# Tuning a nanobody against a Shewanella orphan protein

The target is an orphan protein from Shewanella, and the sequence used here may be just one domain of it. The binding site is largely helical and mixes hydrophobic, aromatic and charged side chains.

Target sequence: MLMTPEFATQITRKLMPDEELIAAVLNRPRGIFTCNILSLAEFHYFIQGTRQSLPSVNFSLLEQWLRETIGDRFLADQIAEIEAQDVCFIDKCKLTIPVVESRLLEAYSILELEKQD

Starting nanobody: QVQLVESGGGLVQAGGSLRLSCAASGSISPNNAMGWYRQAPGKQRELVATITYRGTSYYADSVKGRFTISRDNAKNTVYLQMNSLKPEDTAVYYCRHFVYEKYGYLFYWGQGTQVTVSS

Backbone model:
Amino acid sequence: MLMTPEFATQITRKLMPDEELIAAVLNRPRGIFTCNILSLAEFHYFIQGTRQSLPSVNFSLLEQWLRETIGDRFLADQIAEIEAQDVCFIDKCKLTIPVVESRLLEAYSILELEKQD
Amino acid sequence: QVQLVESGGGLVQAGGSLRLSCAASGSISPNNAMGWYRQAPGKQRELVATITYRGTSYYADSVKGRFTISRDNAKNTVYLQMNSLKPEDTAVYYCRHFVYEKYGYLFYWGQGTQVTVSS
Repeated sequence: MLMTPEFATQITRKLMPDEELIAAVLNRPRGIFTCNILSLAEFHYFIQGTRQSLPSVNFSLLEQWLRETIGDRFLADQIAEIEAQDVCFIDKCKLTIPVVESRLLEAYSILELEKQD
Repeated sequence: QVQLVESGGGLVQAGGSLRLSCAASGSISPNNAMGWYRQAPGKQRELVATITYRGTSYYADSVKGRFTISRDNAKNTVYLQMNSLKPEDTAVYYCRHFVYEKYGYLFYWGQGTQVTVSS
């Protein structure tokens, strides 16, 4: 439960191509484009969307990727709880953003303080 | 870059209150978090409180219920209301501006403001 610098490094690392989360964006004009996500930071950027693009991701695959590839059981459990809620996909994304945001802030803060020792 | 100006520190008796402010200027990204760390002499710098641009906050266990972080996004300013102050809260308090980036992060630190809590 307590995050060590080693764990912070693990969950923020850039992944290898065969470890990617495959997701999609729905762009204007109407188009669907596959996205390969290679880190938790890239996911945070992706899930926010843009004015012209809507993120699309399978929450079960997201949970599995967080648990087994990123290796963050705590974050994976939070995503499982969001997935289980009876709300629309857009609301699940809105709930996911602050959870991932806080986890990244925790991890990067630990790593930055370690550098200043 | 980002420049940070802290204010509000000082000397206060135990049980008293102080309010810290930190204004960020320069190239301010909307994907940021601002917060406060503190460092007492001979100790490591530790997190006190942080708040994201969206308003999500986190507190160290040692200050929960006594300290409140808030922000004014129009002014790019973060505030720390410190109530029920204790001598162990004595430290230099540093404002931190953190930027989420797609492939990493950036950290900016203030110069620090002294908070001294006397018995």

Every structure and binding outcome here is a computed prediction, with no experimental affinity data behind it. Residues are numbered sequentially along each chain, not by an antibody scheme.

The nanobody meets the site with its three variable loops, CDR1 to CDR3, and part of its framework. Each trial makes one or two replacements in the binder and is compared with the working design, meaning the best so far.

## Trial 1: tyrosine 103 to histidine

Change tyrosine 103 to histidine and the binder is predicted to bind much like the working design. In CDR3, Tyr103 rests against the target's Glu42. Histidine keeps that contact and adds a hydrogen bond, perhaps worth little because water competes for the same groups. Tyrosine stays.

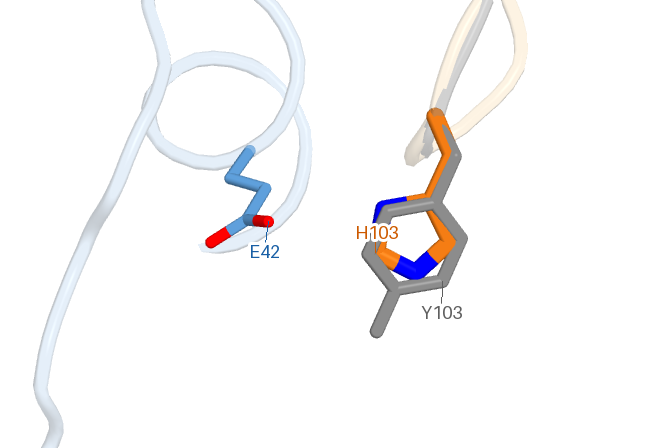
Tyrosine 103 to histidine beside Glu42, with the old side chain gray, the new one orange and target residues blue. In every panel, a dashed line is a polar contact in that particular model; the discussion ignores those that don't recur across predictions.

## Trial 2: arginine 54 to histidine, lysine 102 to tyrosine

If arginine 54 becomes histidine and lysine 102 becomes tyrosine, binding is likely to be far poorer. No reliable complex emerges. Arg54 in CDR2 normally forms a salt bridge with the target's Glu101, hydrogen-bonds to its Gln48 and lies against its Ile97. Lys102 in CDR3 contacts the target's Glu42 and Tyr45. Both replacements remove positive charge near a glutamate, and either could be responsible.

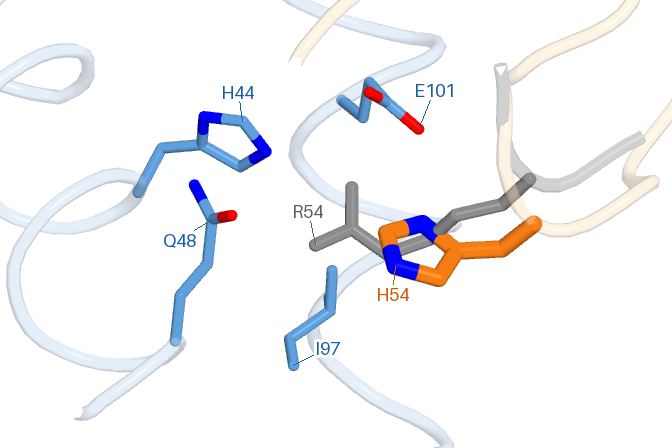
Arginine 54 to histidine, with the target's His44, Gln48, Ile97 and Glu101.

## Trial 3: glycine 104 to valine

Replacing glycine 104 with valine sharply weakens predicted affinity, and the binder finds no dependable placement. Gly104 only grazes the target's Tyr108, so lost contacts explain little. CDR3 may need glycine's small size or backbone freedom here.

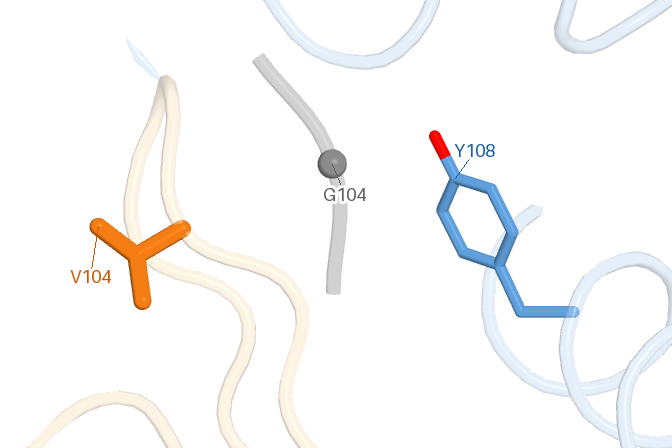
Glycine 104 to valine near the target's Tyr108, laid onto the earlier design's pose.

## Trial 4: phenylalanine 98 to tryptophan, lysine 102 to tyrosine

Checked in silico, phenylalanine 98 to tryptophan with lysine 102 to tyrosine looks like a major downgrade. The binding arrangement becomes uncertain. Phe98 in CDR3 sits against the target's Leu105 and Tyr108, where a larger ring might not fit. However, Tyr102 also appears in trial 2, so tryptophan cannot be singled out.

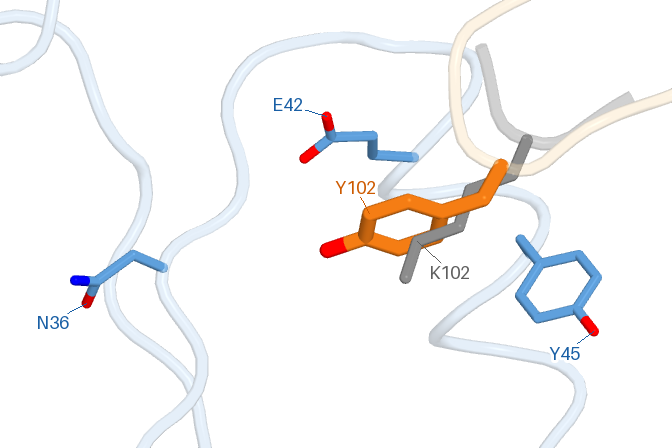
Lysine 102 to tyrosine, with the target's Asn36, Glu42 and Tyr45.

## Trial 5: arginine 54 to leucine

After arginine 54 changes to leucine, the binder likely binds much more loosely. No trustworthy pose remains. Leucine cannot reproduce the salt bridge to the target's Glu101 or the hydrogen bond to its Gln48. This design plausibly relies on those links, although that need could depend on the surrounding residues.

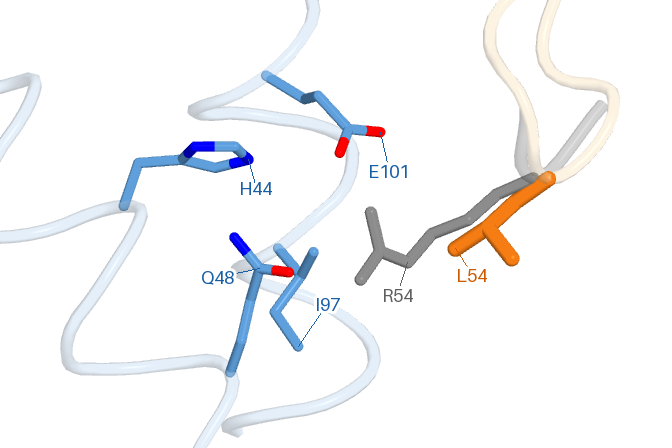
Arginine 54 to leucine, laid onto the earlier pose beside the target's His44, Gln48, Ile97 and Glu101.

## Trial 6: asparagine 31 to tyrosine, phenylalanine 107 to aspartate

Change asparagine 31 to tyrosine and phenylalanine 107 to aspartate, and the modelled binder ends up far weaker, with no settled position. Asn31 in CDR1 brushes the target's His44, Gln48 and Glu101, while Phe107 in CDR3 covers its Tyr108, Ser109 and Glu112. Tyrosine may crowd the first patch, or aspartate may repel the target's Glu112.

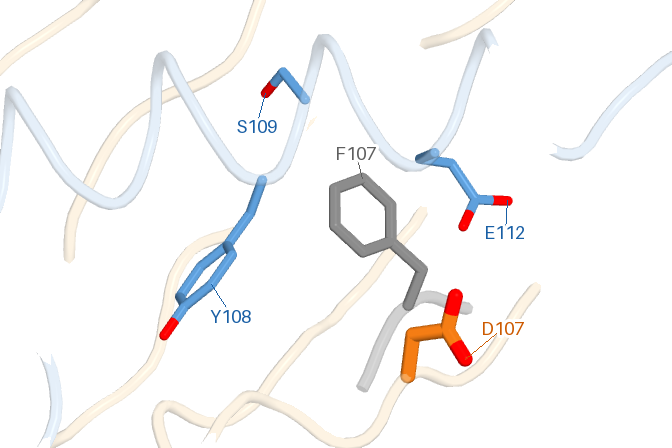
Phenylalanine 107 to aspartate, with the target's Tyr108, Ser109 and Glu112.

## Trial 7: tyrosine 100 to proline, tyrosine 105 to alanine

If tyrosine 100 becomes proline and tyrosine 105 becomes alanine, binding is expected to be much poorer. No credible complex forms. In CDR3, Tyr100 contacts the target's His44, Glu101, Leu104 and Leu105, and hydrogen-bonds to that glutamate's backbone. Tyr105 lies on the target's Tyr108 and Glu112, hydrogen-bonding to its Glu112 and Lys115. Removing both rings probably strips away too much contact surface.

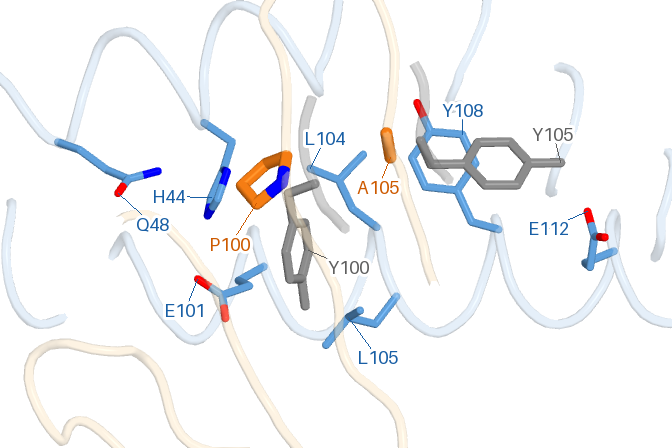
Tyrosine 100 to proline and tyrosine 105 to alanine, with target residues including His44, Leu104, Tyr108 and Glu112.

## Trial 8: tyrosine 105 to arginine, phenylalanine 107 to methionine

Replacing tyrosine 105 with arginine and phenylalanine 107 with methionine greatly weakens computed affinity, leaving the pose unresolved. Both original rings lie against the target's Tyr108 and Glu112. Flexible chains may cover that surface less well, and arginine could also repel the target's Lys115.

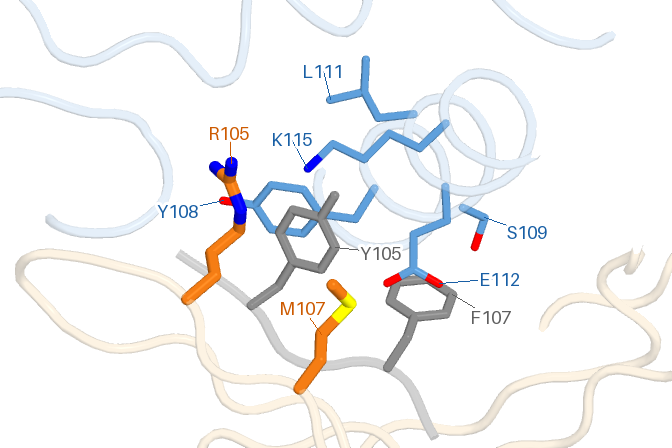
Tyrosine 105 to arginine and phenylalanine 107 to methionine, with the target's Tyr108, Ser109, Leu111, Glu112 and Lys115.

## Trial 9: lysine 102 to asparagine

In silico, lysine 102 to asparagine looks like a severe downgrade. The binder has no convincing placement. Lysine can lay its long chain along the target's Tyr45 while holding a positive charge near its Glu42. Asparagine is short and neutral, so reach, charge or both may matter.

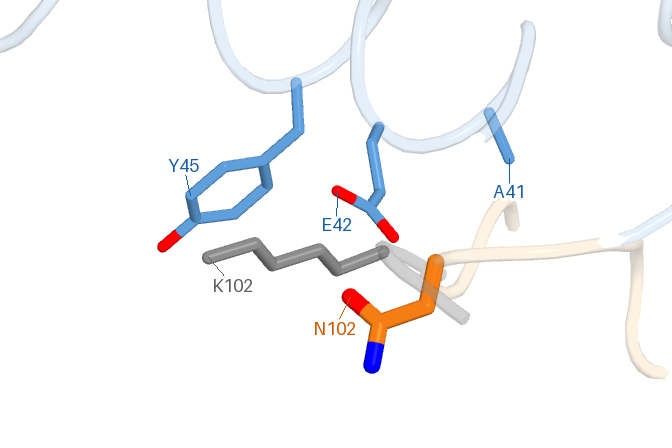
Lysine 102 to asparagine, laid onto the earlier pose beside the target's Ala41, Glu42 and Tyr45.

## Trial 10: tyrosine 100 to leucine, glycine 104 to valine

After tyrosine 100 changes to leucine and glycine 104 to valine, the binder likely binds far more loosely. Leu100 merely brushes the target's His44, while Val104 presses on its Tyr108. The pose shifts, and the binder's Tyr105 loses its hold on the target's Tyr108 and its hydrogen bond to the target's Glu112. Valine alone is already damaging, so leucine's share is unclear.

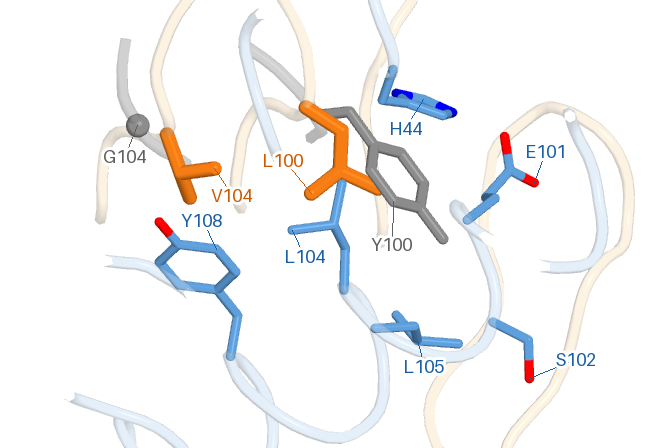
Tyrosine 100 to leucine and glycine 104 to valine, with target residues including His44, Leu104, Leu105 and Tyr108.

## Trial 11: tyrosine 58 to leucine, lysine 102 to arginine

Change tyrosine 58 to leucine and lysine 102 to arginine, and the binder is predicted to be stronger. Arg102 stays against the target's Tyr45 and forms a backbone-to-backbone hydrogen bond with its Glu42. Position 58 in CDR2 has no consistent target contact before or after. The visible change is at 102, but leucine may help indirectly. Both replacements enter the working design.

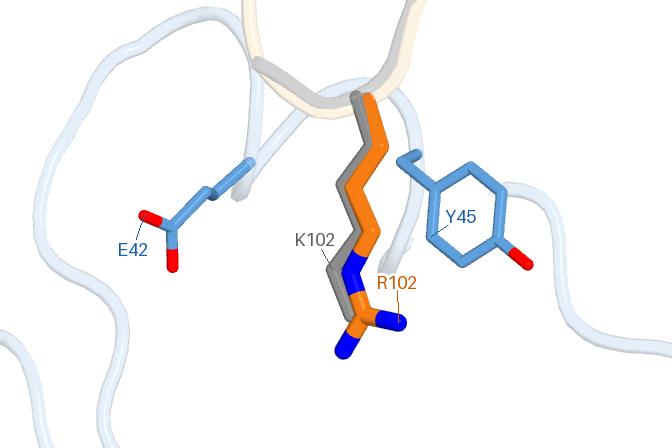
Lysine 102 to arginine, with the target's Glu42 and Tyr45.

## Trial 12: arginine 102 to isoleucine

If arginine 102 becomes isoleucine, binding is likely to be poorer. Ile102 touches the target's Glu42 and Tyr45 but lacks arginine's backbone hydrogen bond. A new backbone hydrogen bond between the binder's Tyr100 and the target's Tyr45 apparently does not compensate. This position seems to prefer a long, basic side chain, and arginine stays.

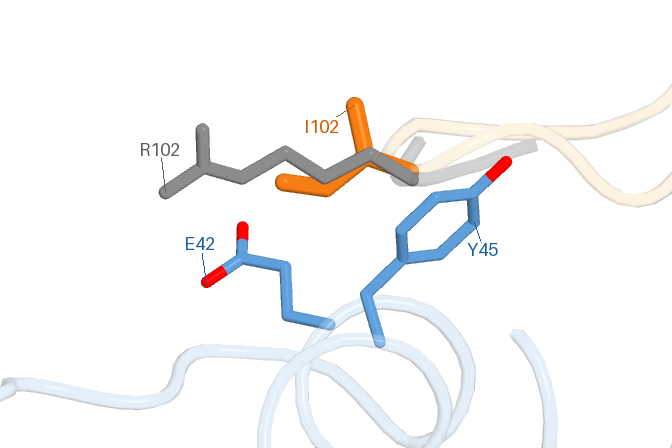
Arginine 102 to isoleucine, with the target's Glu42 and Tyr45.

## Trial 13: glutamate 101 to proline, phenylalanine 107 to serine

Replacing the binder's glutamate 101 with proline and phenylalanine 107 with serine greatly weakens predicted affinity. Position 101 loses a faint contact with the target's Ala41, and Ser107 hydrogen-bonds to the target's Glu112 where the ring used to rest. The binder's Tyr100 and Arg102 both lose their hydrogen bonds to the target backbone. Since they flank the proline, it may be distorting CDR3, though serine could contribute.

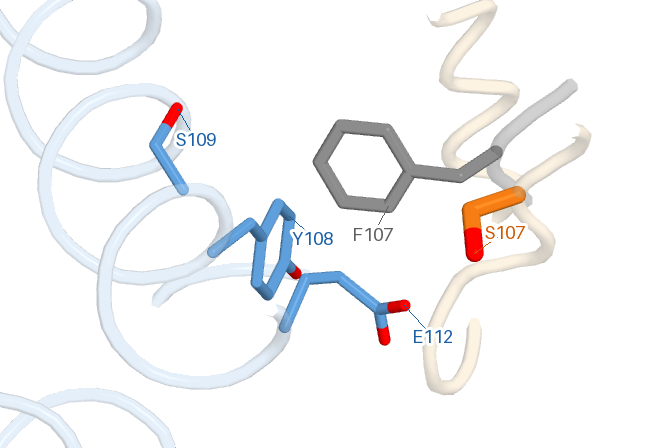
Phenylalanine 107 to serine, with the target's Tyr108, Ser109 and Glu112.

## Trial 14: glycine 104 to glutamine, tyrosine 105 to tryptophan

Checked in silico, glycine 104 to glutamine with tyrosine 105 to tryptophan looks like a large downgrade. Gln104 makes no lasting contact. Trp105 lies on the target's Leu104, Leu105 and Tyr108, giving up tyrosine's hydrogen bonds to its Glu112 and Lys115. The binder's Tyr100 and Arg102 again lose their bonds to the target backbone, suggesting a rearranged loop.

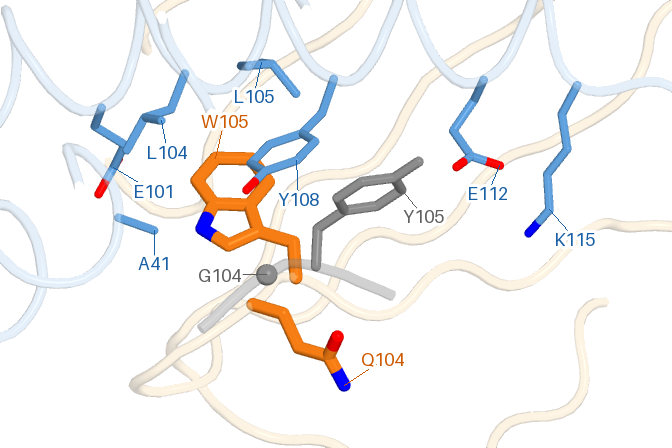
Glycine 104 to glutamine and tyrosine 105 to tryptophan, with target residues including Leu104, Leu105, Tyr108 and Glu112.

## Trial 15: arginine 54 to isoleucine, threonine 56 to tryptophan

After arginine 54 changes to isoleucine and threonine 56 to tryptophan, the binder likely binds much more loosely. It adopts a different pose. Ile54 lands on the target's Gly49 and Thr50, with the salt bridge gone. Thr56 only skims the target's Pro98, whereas Trp56 meets its Pro55, Ile90, Cys93, Lys94 and Ile97. The bulky ring may not fit the original arrangement, but its effect is not isolated.

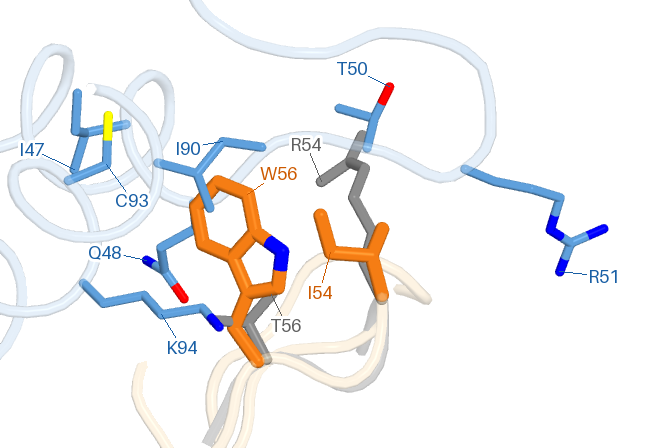
Arginine 54 to isoleucine and threonine 56 to tryptophan, with the old binder laid onto the new pose near the target's Gln48, Thr50, Ile90 and Lys94.

## Trial 16: phenylalanine 98 to leucine

Change phenylalanine 98 to leucine and the modelled binder ends up stronger. Leu98 keeps contact with the target's Tyr108 but releases its Leu105, which the binder's Leu58 now reaches. The smaller side chain may let the surfaces settle together, outweighing a lost hydrogen bond between the binder's Tyr105 and the target's Glu112. Leucine joins the working design.

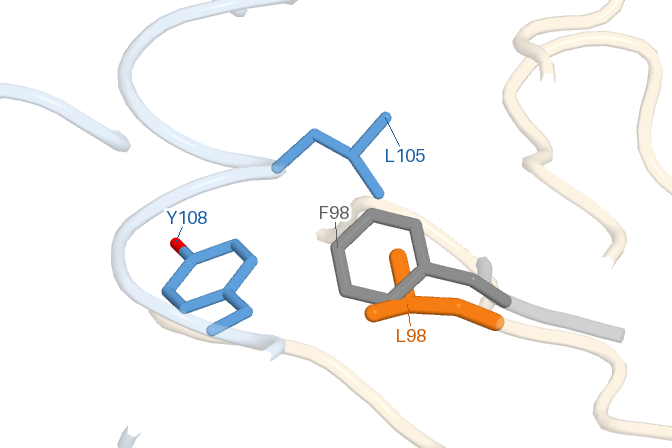
Phenylalanine 98 to leucine, with the target's Leu105 and Tyr108.

## Trial 17: tyrosine 100 to threonine, tyrosine 105 to lysine

If tyrosine 100 becomes threonine and tyrosine 105 becomes lysine, binding is likely to be far poorer. Thr100 touches the target's Leu104, Leu105 and Tyr108 but no longer reaches its His44 or Glu101. Lys105 retains the target's Tyr108 while losing its Glu112 and Lys115. As in trial 7, at least one of the rings appears important.

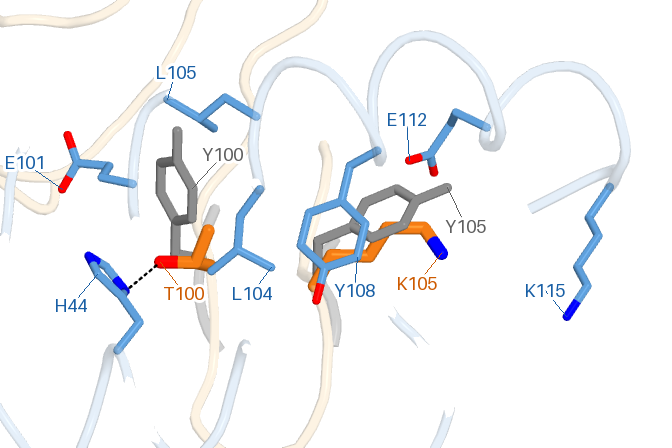
Tyrosine 100 to threonine and tyrosine 105 to lysine, with target residues including His44, Glu101, Tyr108 and Lys115.

## Trial 18: threonine 56 to isoleucine, tyrosine 100 to phenylalanine

Replacing threonine 56 with isoleucine and tyrosine 100 with phenylalanine improves predicted affinity. Ile56 sits against the target's Pro98, Glu101 and Ser102, a patch threonine hardly reaches. Phe100 gives up tyrosine's hydrogen bond but keeps its packing partners and adds the target's Leu105. The binder's Leu58 also gains the target's Leu2. Fuller nonpolar packing is a plausible cause, though the credit cannot be divided. Both replacements are carried forward.

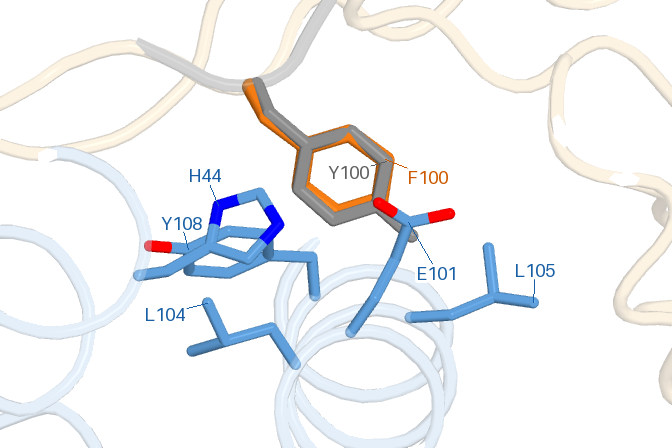
Tyrosine 100 to phenylalanine, with the target's His44, Glu101, Leu104, Leu105 and Tyr108.

## Trial 19: arginine 54 to isoleucine, phenylalanine 107 to asparagine

In silico, arginine 54 to isoleucine with phenylalanine 107 to asparagine looks like a wash. Ile54 trades the salt bridge for packing against the target's Pro98 and Glu101, while Asn107 touches and hydrogen-bonds to its Glu112. The binder's Arg102 gains a salt bridge to the target's Glu42, and its Asn31 loses a hydrogen bond to the target's Gln48. Arg54 is thus dispensable in this setting, perhaps because other contacts compensate. The working design is unchanged.

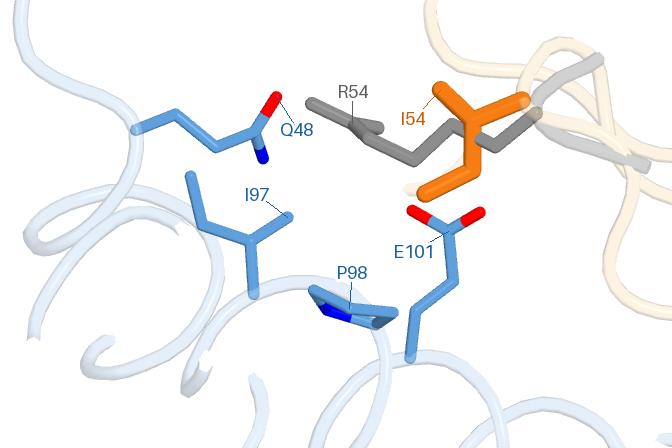
Arginine 54 to isoleucine, with the target's Gln48, Ile97, Pro98 and Glu101.

## The final design

The best design comes from trial 18 and carries Ile56, Leu58, Leu98, Phe100 and Arg102. It is predicted to bind far better than the starting nanobody, with a confidently modelled interface.

Final sequence: QVQLVESGGGLVQAGGSLRLSCAASGSISPNNAMGWYRQAPGKQRELVATITYRGISLYADSVKGRFTISRDNAKNTVYLQMNSLKPEDTAVYYCRHLVFERYGYLFYWGQGTQVTVSS

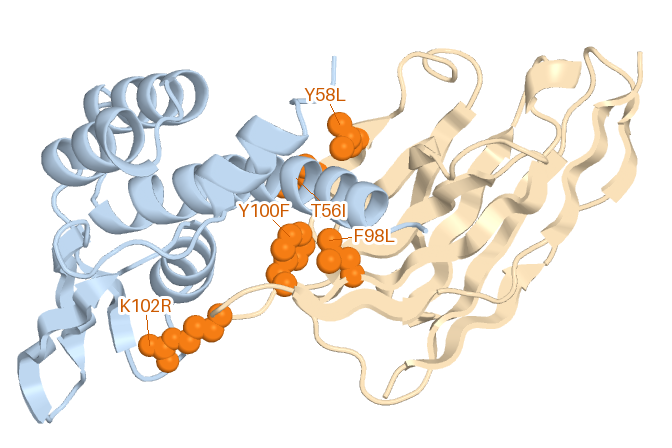
The final complex, with the target pale blue, the binder pale orange and side chains that differ from the start as orange spheres.

## What this target wants from a binder

The predictions favor nonpolar coverage of the helix bearing the target's Leu104, Leu105 and Tyr108. On the binder, that means an aromatic ring at 100 and medium-sized aliphatic side chains at 56, 58 and 98, though only Leu98 is shown to help on its own. Framework residues, including Tyr37 and Trp109, extend the interface along that helix.

Around this core, the predictions favor a long, basic residue at binder position 102, facing the target's Glu42 and Tyr45. Arginine at 54 suits the target's Glu101, although isoleucine is tolerated in the improved design alongside Asn107. Glycine at 104 and tyrosine at 105 are worth keeping, while 103 accepts tyrosine or histidine.

The clearest replacements to avoid are valine at 104, asparagine or isoleucine at 102, and leucine at 54 in the starting design. Proline in CDR3, tryptophan at 56, 98 or 105, and losing the rings at 100 and 105 together also accompany weaker predicted binding, but that evidence comes only from paired replacements.